# Reshaping a nanobody against an Aquificaceae kinase

Our target was a putative serine/threonine protein kinase from Aquificaceae.

Target sequence: MRFEEFKSSLENLEKIGEGWRGIVYKAVYNSKQVAVKVAKSPEKEHAIRKEAEILNALKGNHNFPQILVVGEDFFVYEYVEGTPFEKLNLTQKEKLLVYSKLLDIAYYLDSIGISRDEFHDLRKNLLIKSDGNLCLMDFDRATFGKGHNLTQFLQLLRREGLITHEEAISLGKEYRKEPKKTYLHLKTLLERLVQEAT

Starting nanobody, numbered sequentially: QVQLQESGGGLVQAGGSLRLSCAASGTISSIKYMGWYRQAPGKEREFVAAIESNGKLHYADSVKGRFTISRDNAKNTVYLQMNSLKPEDTAVYYCAVEVYNAEYGVDQEYWGQGTQVTVSS

Here is the predicted structure of the unmutated complex.
Amino acid sequence: MRFEEFKSSLENLEKIGEGWRGIVYKAVYNSKQVAVKVAKSPEKEHAIRKEAEILNALKGNHNFPQILVVGEDFFVYEYVEGTPFEKLNLTQKEKLLVYSKLLDIAYYLDSIGISRDEFHDLRKNLLIKSDGNLCLMDFDRATFGKGHNLTQFLQLLRREGLITHEEAISLGKEYRKEPKKTYLHLKTLLERLVQEAT
Amino acid sequence: QVQLQESGGGLVQAGGSLRLSCAASGTISSIKYMGWYRQAPGKEREFVAAIESNGKLHYADSVKGRFTISRDNAKNTVYLQMNSLKPEDTAVYYCAVEVYNAEYGVDQEYWGQGTQVTVSS
């Protein structure tokens, strides 16, 4: 099914963005607020379908956009209401709690073989929902394959001054050898830092 | 808001070279790609080349081996080195950048005003 055929199932269609690969609309579908990403041109359709396949693999985990419909040149996902992490004035303790949840997201993606590019710079792409849960947005550059998301997350921790450059290198090497052990170590580290923050 | 300024266009003989520049300014902390499109008179705008924030390069088949895209991250400037120019390369060249718009959670492209490239026979 193509977007031109599917379009009649949508109410209140409003264009909210247009990027290199596609146009994004906000709309109502089956009484739900949705986003619809449509390929900008025929040569972009493959990239749109790849992004939809990635989101389909993430279905059921509400730390990610929930895909509803996949077409030939478009896909539909539930609209995510939330505040970008970069727009929040969080205390150090609140930031550390977000980083602890983000560690879980990074490890999950690595565990299911999804690589999301630029995981070290997510301030705009990480939404804090009204219930306090996270949603990681923007999978247009994601790929299937051996994931190194947690290694990129270590660079975020280094830039925040939570680990040293040497520690980031050592933990990255250890992660490649013993992923689960390293993940659990980092979880414990972040939990300790949360307790030490006032 | 992103502002784009192209430069480096002009008239050149076939077989010659030009280097286009596009400087981005404004709210540019998270540019996902920078690239070039062109539009010849009476034709649709077509993709030329792009460089992604992770360094990945894209070229249209018609320019592969003749054009080279590069970026200076410190200056937020993208360059297009155009060699072995042909009359068919005559067009207005537009700079484009993609930025993530956090307000709507979507990508947004910004476009320059364009710079004319004319390749004489």

Every structure here was predicted, and every effect on binding was computed from those models rather than measured.

## Alanine 102 to glutamine

Let's begin in the binder's third loop, CDR3, where Ala102 rested against the target's Pro84 and Lys124. With glutamine there, the modelled interface improved, and this became the working design. Gln102 kept both contacts and added hydrogen bonds to the target's Glu86 and Lys124 backbone. Its longer, polar reach probably outweighed the contacts lost elsewhere.

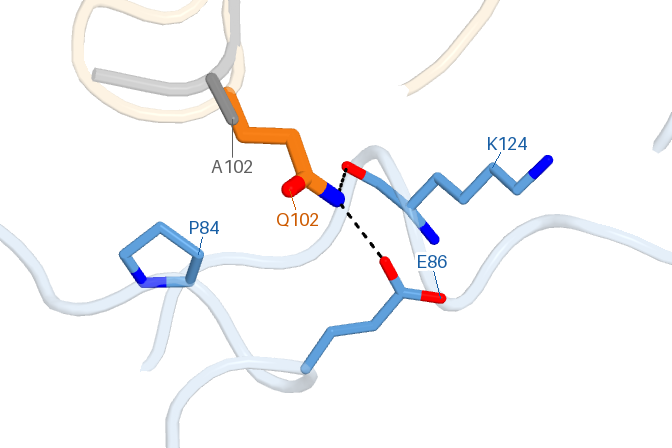
Alanine 102 to glutamine, with the old side chain gray, the new one orange, and target Pro84, Glu86 and Lys124 blue. Here and below, any dashes link polar atoms that lie close in one sampled model; some don't hold up in repeat predictions, and the text doesn't count them.

## Glutamate 103 to valine

Next door, valine replaced Glu103, which formed a salt bridge with target Lys87. The swap was expected to hurt badly, and no reliable binding arrangement emerged. Either the lost charge or valine's short, branched shape could have mattered.

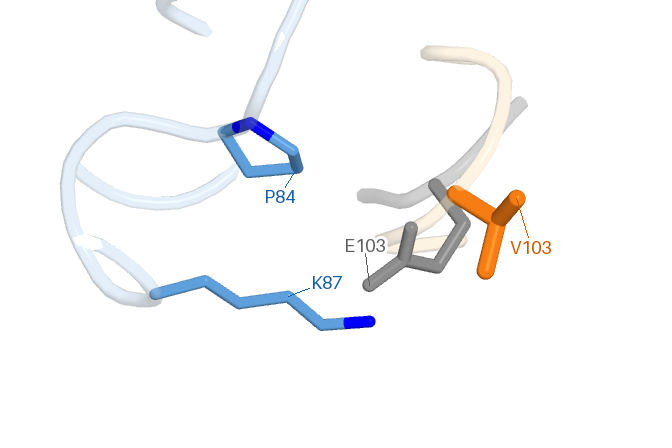
Glutamate 103 to valine, beside target Pro84 and Lys87.

## Asparagine 54 to leucine

In CDR2, Asn54 only grazed the target's Asp117 and Glu118. When it became leucine, the modelled interface deteriorated. Leucine made equally little contact, while binder Glu52 lost its salt bridge to target Arg141. A greasy side chain may have suited this acidic patch poorly.

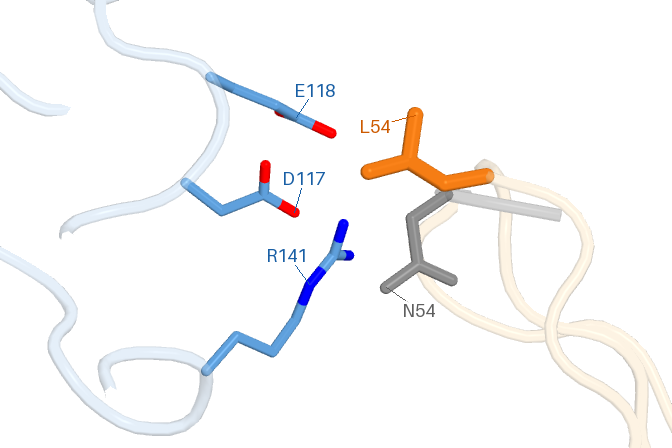
Asparagine 54 to leucine, near target Asp117, Glu118 and Arg141.

## Serine 29 to tryptophan, tyrosine 100 to phenylalanine

This step changed CDR1's Ser29, then without a steady partner, and CDR3's Tyr100, which lay against target Asn125 and Asp138. Together, the swaps were expected to hurt greatly. The nanobody could not be placed with confidence, so we couldn't separate the added bulk from the missing hydroxyl.

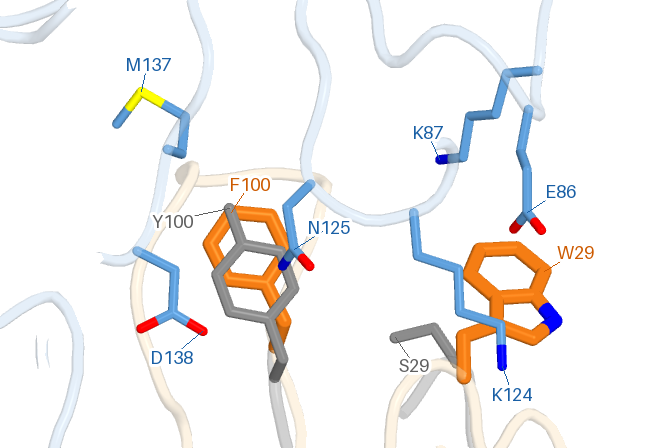
Serine 29 to tryptophan and tyrosine 100 to phenylalanine, around target Lys124, Asn125 and Asp138.

## Tyrosine 104 to leucine

CDR3's Tyr104, which leaned on target Ile16, became leucine. The modelled interface improved, and the swap was kept. Leu104 itself only brushed the target's Ile16 and Tyr79, so the benefit may have been indirect. Binder Asn54 and Gln108 gained hydrogen bonds to target Asp117 and the Ile16 backbone, respectively, and binder Glu103 settled against target Pro84.

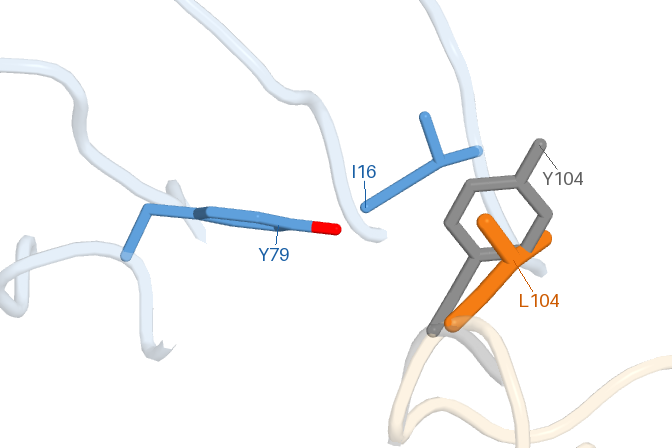
Tyrosine 104 to leucine, beside target Ile16 and Tyr79.

## Glutamine 102 to methionine

Back at binder position 102, methionine replaced the glutamine that touched target Pro84 and Lys124 and hydrogen-bonded to Glu86. The modelled interface deteriorated sharply. Methionine reached further, to target Asn125, Leu126 and Leu127, but lost the Glu86 bond. Apparently, extra packing was no substitute for that polar partnership.

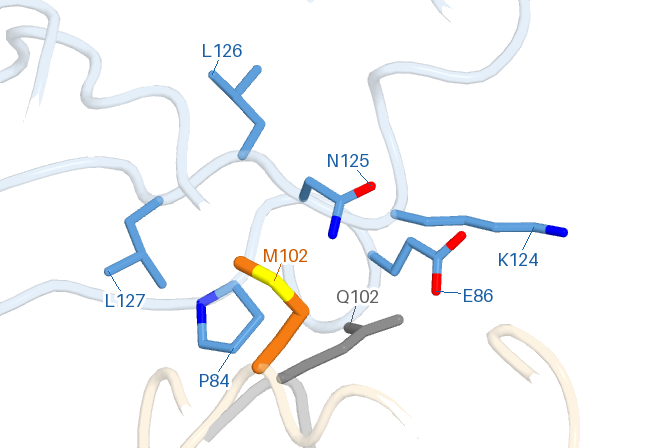
Glutamine 102 to methionine, among target Pro84, Glu86 and Lys124 through Leu127.

## Glutamate 109 to serine

CDR3's Glu109 paired backbones with target Glu18, packed against it and Gly19, and formed a salt bridge with Lys40, though it also sat near Glu18's like charge. Serine here was expected to hurt. It preserved the pairing and added a hydrogen bond to Glu18's backbone, but losing the packing and salt bridge together seemingly cost more.

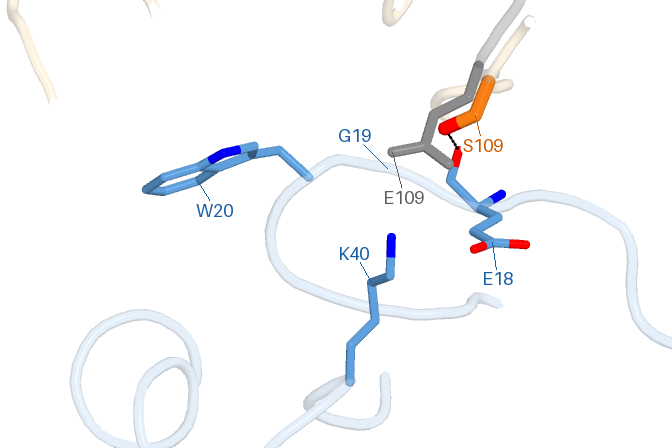
Glutamate 109 to serine, near target Glu18, Gly19 and Lys40.

## Serine 53 to histidine, aspartate 107 to tyrosine

CDR2's Ser53 hydrogen-bonded to target Glu118 and Arg141, while CDR3's Asp107 paired backbones with target Glu18, near the acidic Asp138 and Asp140. With histidine and tyrosine in their places, the modelled interface deteriorated severely. No dependable pose remained; either larger ring might have crowded its site.

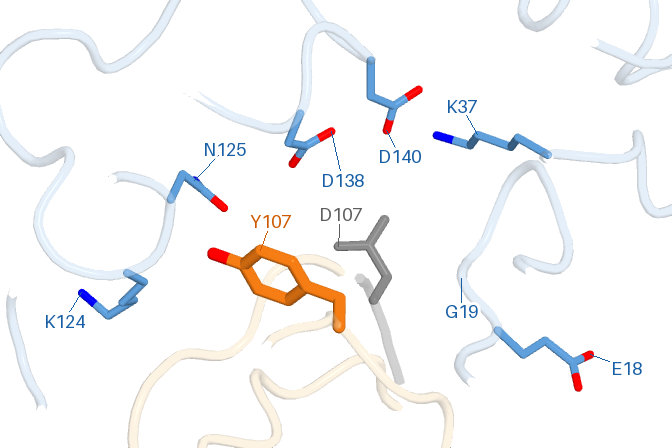
Aspartate 107 to tyrosine, with target Glu18, Asp138 and Asp140.

## Serine 29 to arginine, tyrosine 100 to isoleucine

By now, binder Ser29 made a backbone hydrogen bond to target Lys124, and binder Tyr100 touched Lys124, Asn125 and Asp138. Putting in arginine and isoleucine was expected to hurt a great deal. The pose was uncertain, leaving no contacts to explain why. Both pairs tried here had enlarged residue 29, a suggestive pattern but no proof.

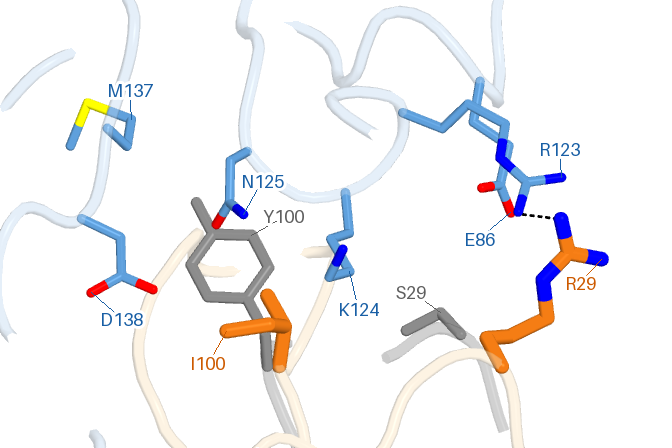
Serine 29 to arginine and tyrosine 100 to isoleucine, around target Arg123, Lys124 and Asp138.

## Serine 53 to glycine, glutamine 108 to methionine

Here two hydrogen-bonding binder residues changed: Ser53, partner of target Glu118 and Arg141, and CDR3's Gln108, partner of the target's Ile16 backbone. The modelled interface deteriorated greatly, with no trustworthy placement. Removing polar side chains was a plausible cause, though neither swap was tested alone.

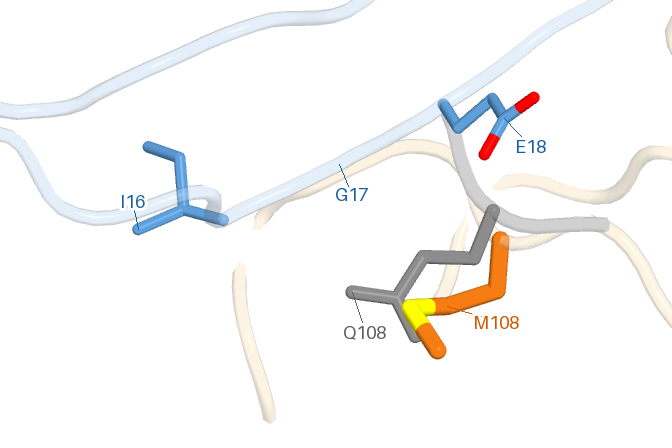
Glutamine 108 to methionine, laid onto the earlier design's pose beside target Ile16, Gly17 and Glu18.

## Glutamate 103 to methionine

What about methionine for binder Glu103, which now touched target Pro84 as well as bridging to Lys87? The modelled interface was essentially unchanged, and glutamate stayed. Methionine packed against both residues without a salt bridge. Think back to valine: a long, flexible shape probably mattered more than charge.

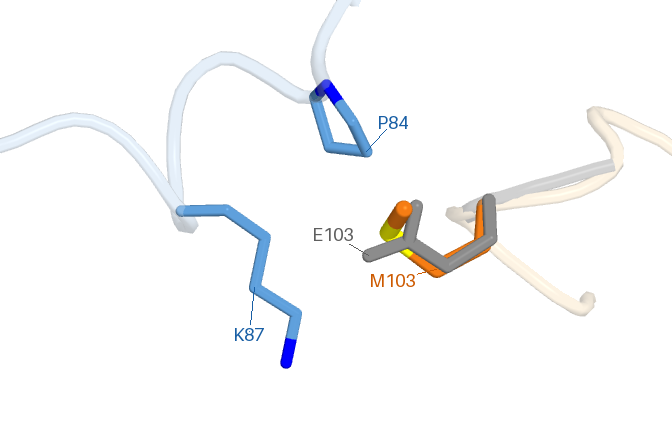
Glutamate 103 to methionine, beside target Pro84 and Lys87.

## Aspartate 107 to threonine

Threonine then replaced binder Asp107, which held the target's Glu18 backbone close to the like charges of Asp138 and Asp140. This was expected to hurt. The backbone bond survived and the charge conflict disappeared, so the contacts did not explain the result.

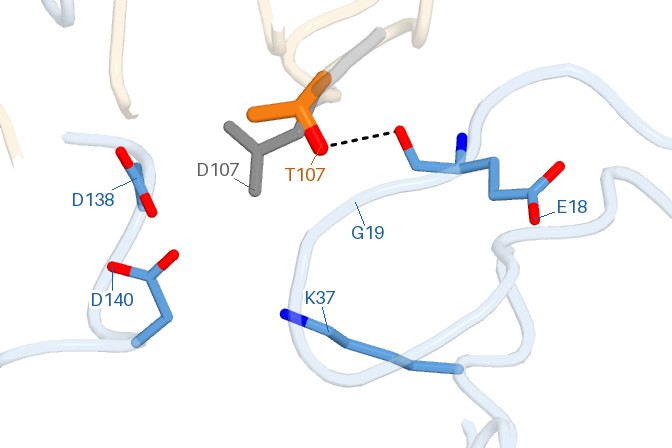
Aspartate 107 to threonine, near target Glu18, Asp138 and Asp140.

## Tyrosines 33 and 100 to tryptophan

CDR1's Tyr33 lay on target Trp20, and CDR3's Tyr100 on target Lys124, Asn125 and Asp138. Making both tryptophan improved the modelled interface, and both joined the working design. Trp33 still met Trp20, while Trp100 hydrogen-bonded to Lys124's backbone and extended its packing to target Met137. Broader rings and an indole NH may have fitted better, though neither swap could take sole credit.

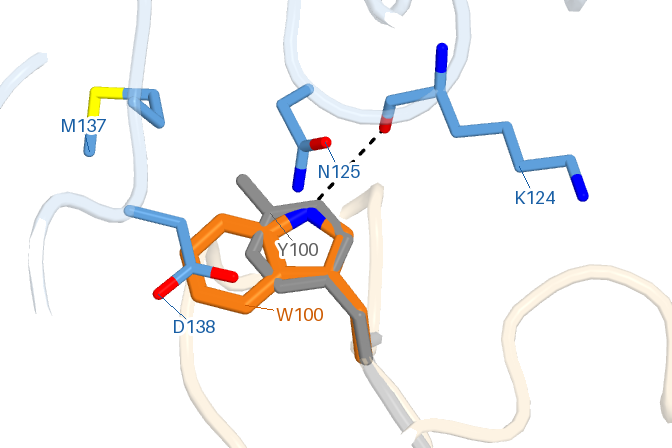
Tyrosine 100 to tryptophan, among target Lys124, Asn125, Met137 and Asp138.

## Aspartate 107 to glycine, glutamate 109 to methionine

Both binder acids paired backbones with target Glu18 and sat near negative charges; Glu109 also bridged to target Lys40. Swapping them together was expected to help, and the pair was carried forward. The backbone bonds held, binder Gln108 added another to Glu18, and Met109 kept the packing on target Glu18 and Gly19 that serine had lost. Easing repulsion while preserving fit was a likely reason, since removing either charge with threonine or serine had not sufficed.

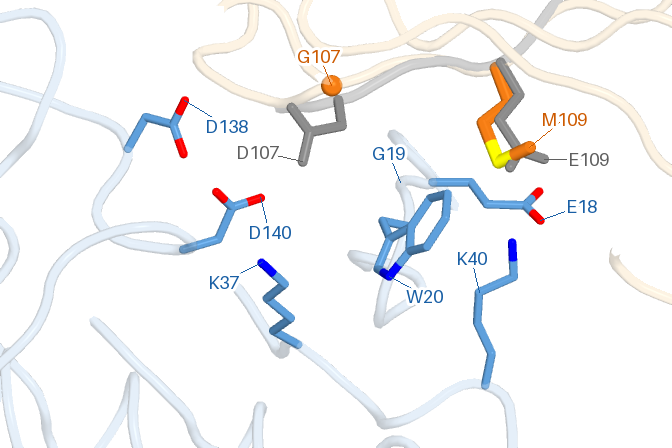
Aspartate 107 to glycine and glutamate 109 to methionine, with target Glu18, Gly19, Lys40, Asp138 and Asp140.

## Serine 30 to glycine, lysine 32 to asparagine

In CDR1, Ser30 touched target Lys124, while Lys32 formed salt bridges with target Asp138 and Asp140 and a backbone hydrogen bond to Arg141. After both were shortened, the modelled interface deteriorated steeply. Only glancing contacts remained at either position. The lost salt bridges were the likelier cause, though glycine may have contributed.

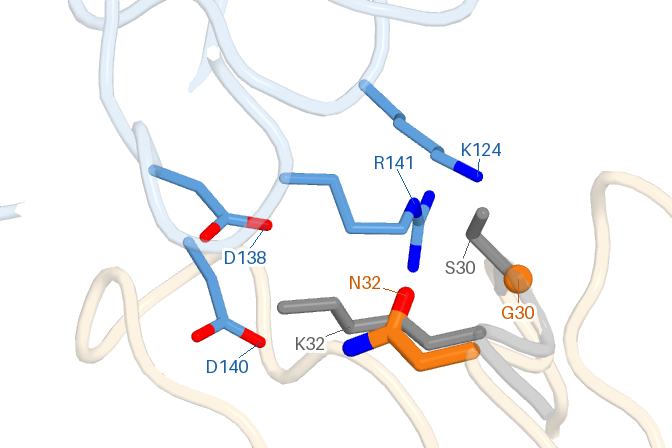
Serine 30 to glycine and lysine 32 to asparagine, near target Lys124, Asp138, Asp140 and Arg141.

## The swaps carried forward

The best design combined Trp33, Trp100, Gln102, Leu104, Gly107 and Met109. Its modelled interface was confidently predicted and had improved greatly over the start.

Final sequence: QVQLQESGGGLVQAGGSLRLSCAASGTISSIKWMGWYRQAPGKEREFVAAIESNGKLHYADSVKGRFTISRDNAKNTVYLQMNSLKPEDTAVYYCAVEVWNQELGVGQMYWGQGTQVTVSS

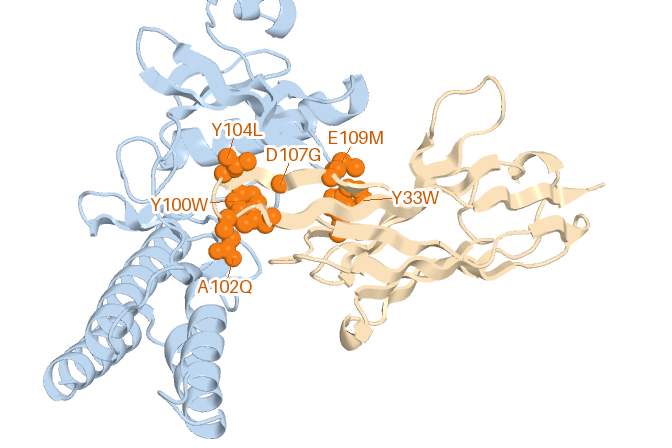
The whole final complex, with the target pale blue, the binder pale orange and the changed side chains as orange spheres.

So what did this target want? The predictions favored a positive binder residue at 32, facing target Asp138 and Asp140, and large aromatics at 33 and 100, against target Trp20 and Met137. They favored a polar amide at 102 for target Glu86, and a long side chain at 103 along target Pro84 and Lys87. Binder residues 107 to 109 paired with the target's Glu18 backbone, and fared best with glycine at 107 together with a long, neutral side chain at 109.

The predictions disfavored leucine at binder position 54, methionine at 102, short branched residues at 103 or 107, and serine at 109. More tentatively, because these changed only in paired swaps, they favored keeping the small serines at 29, 30 and 53.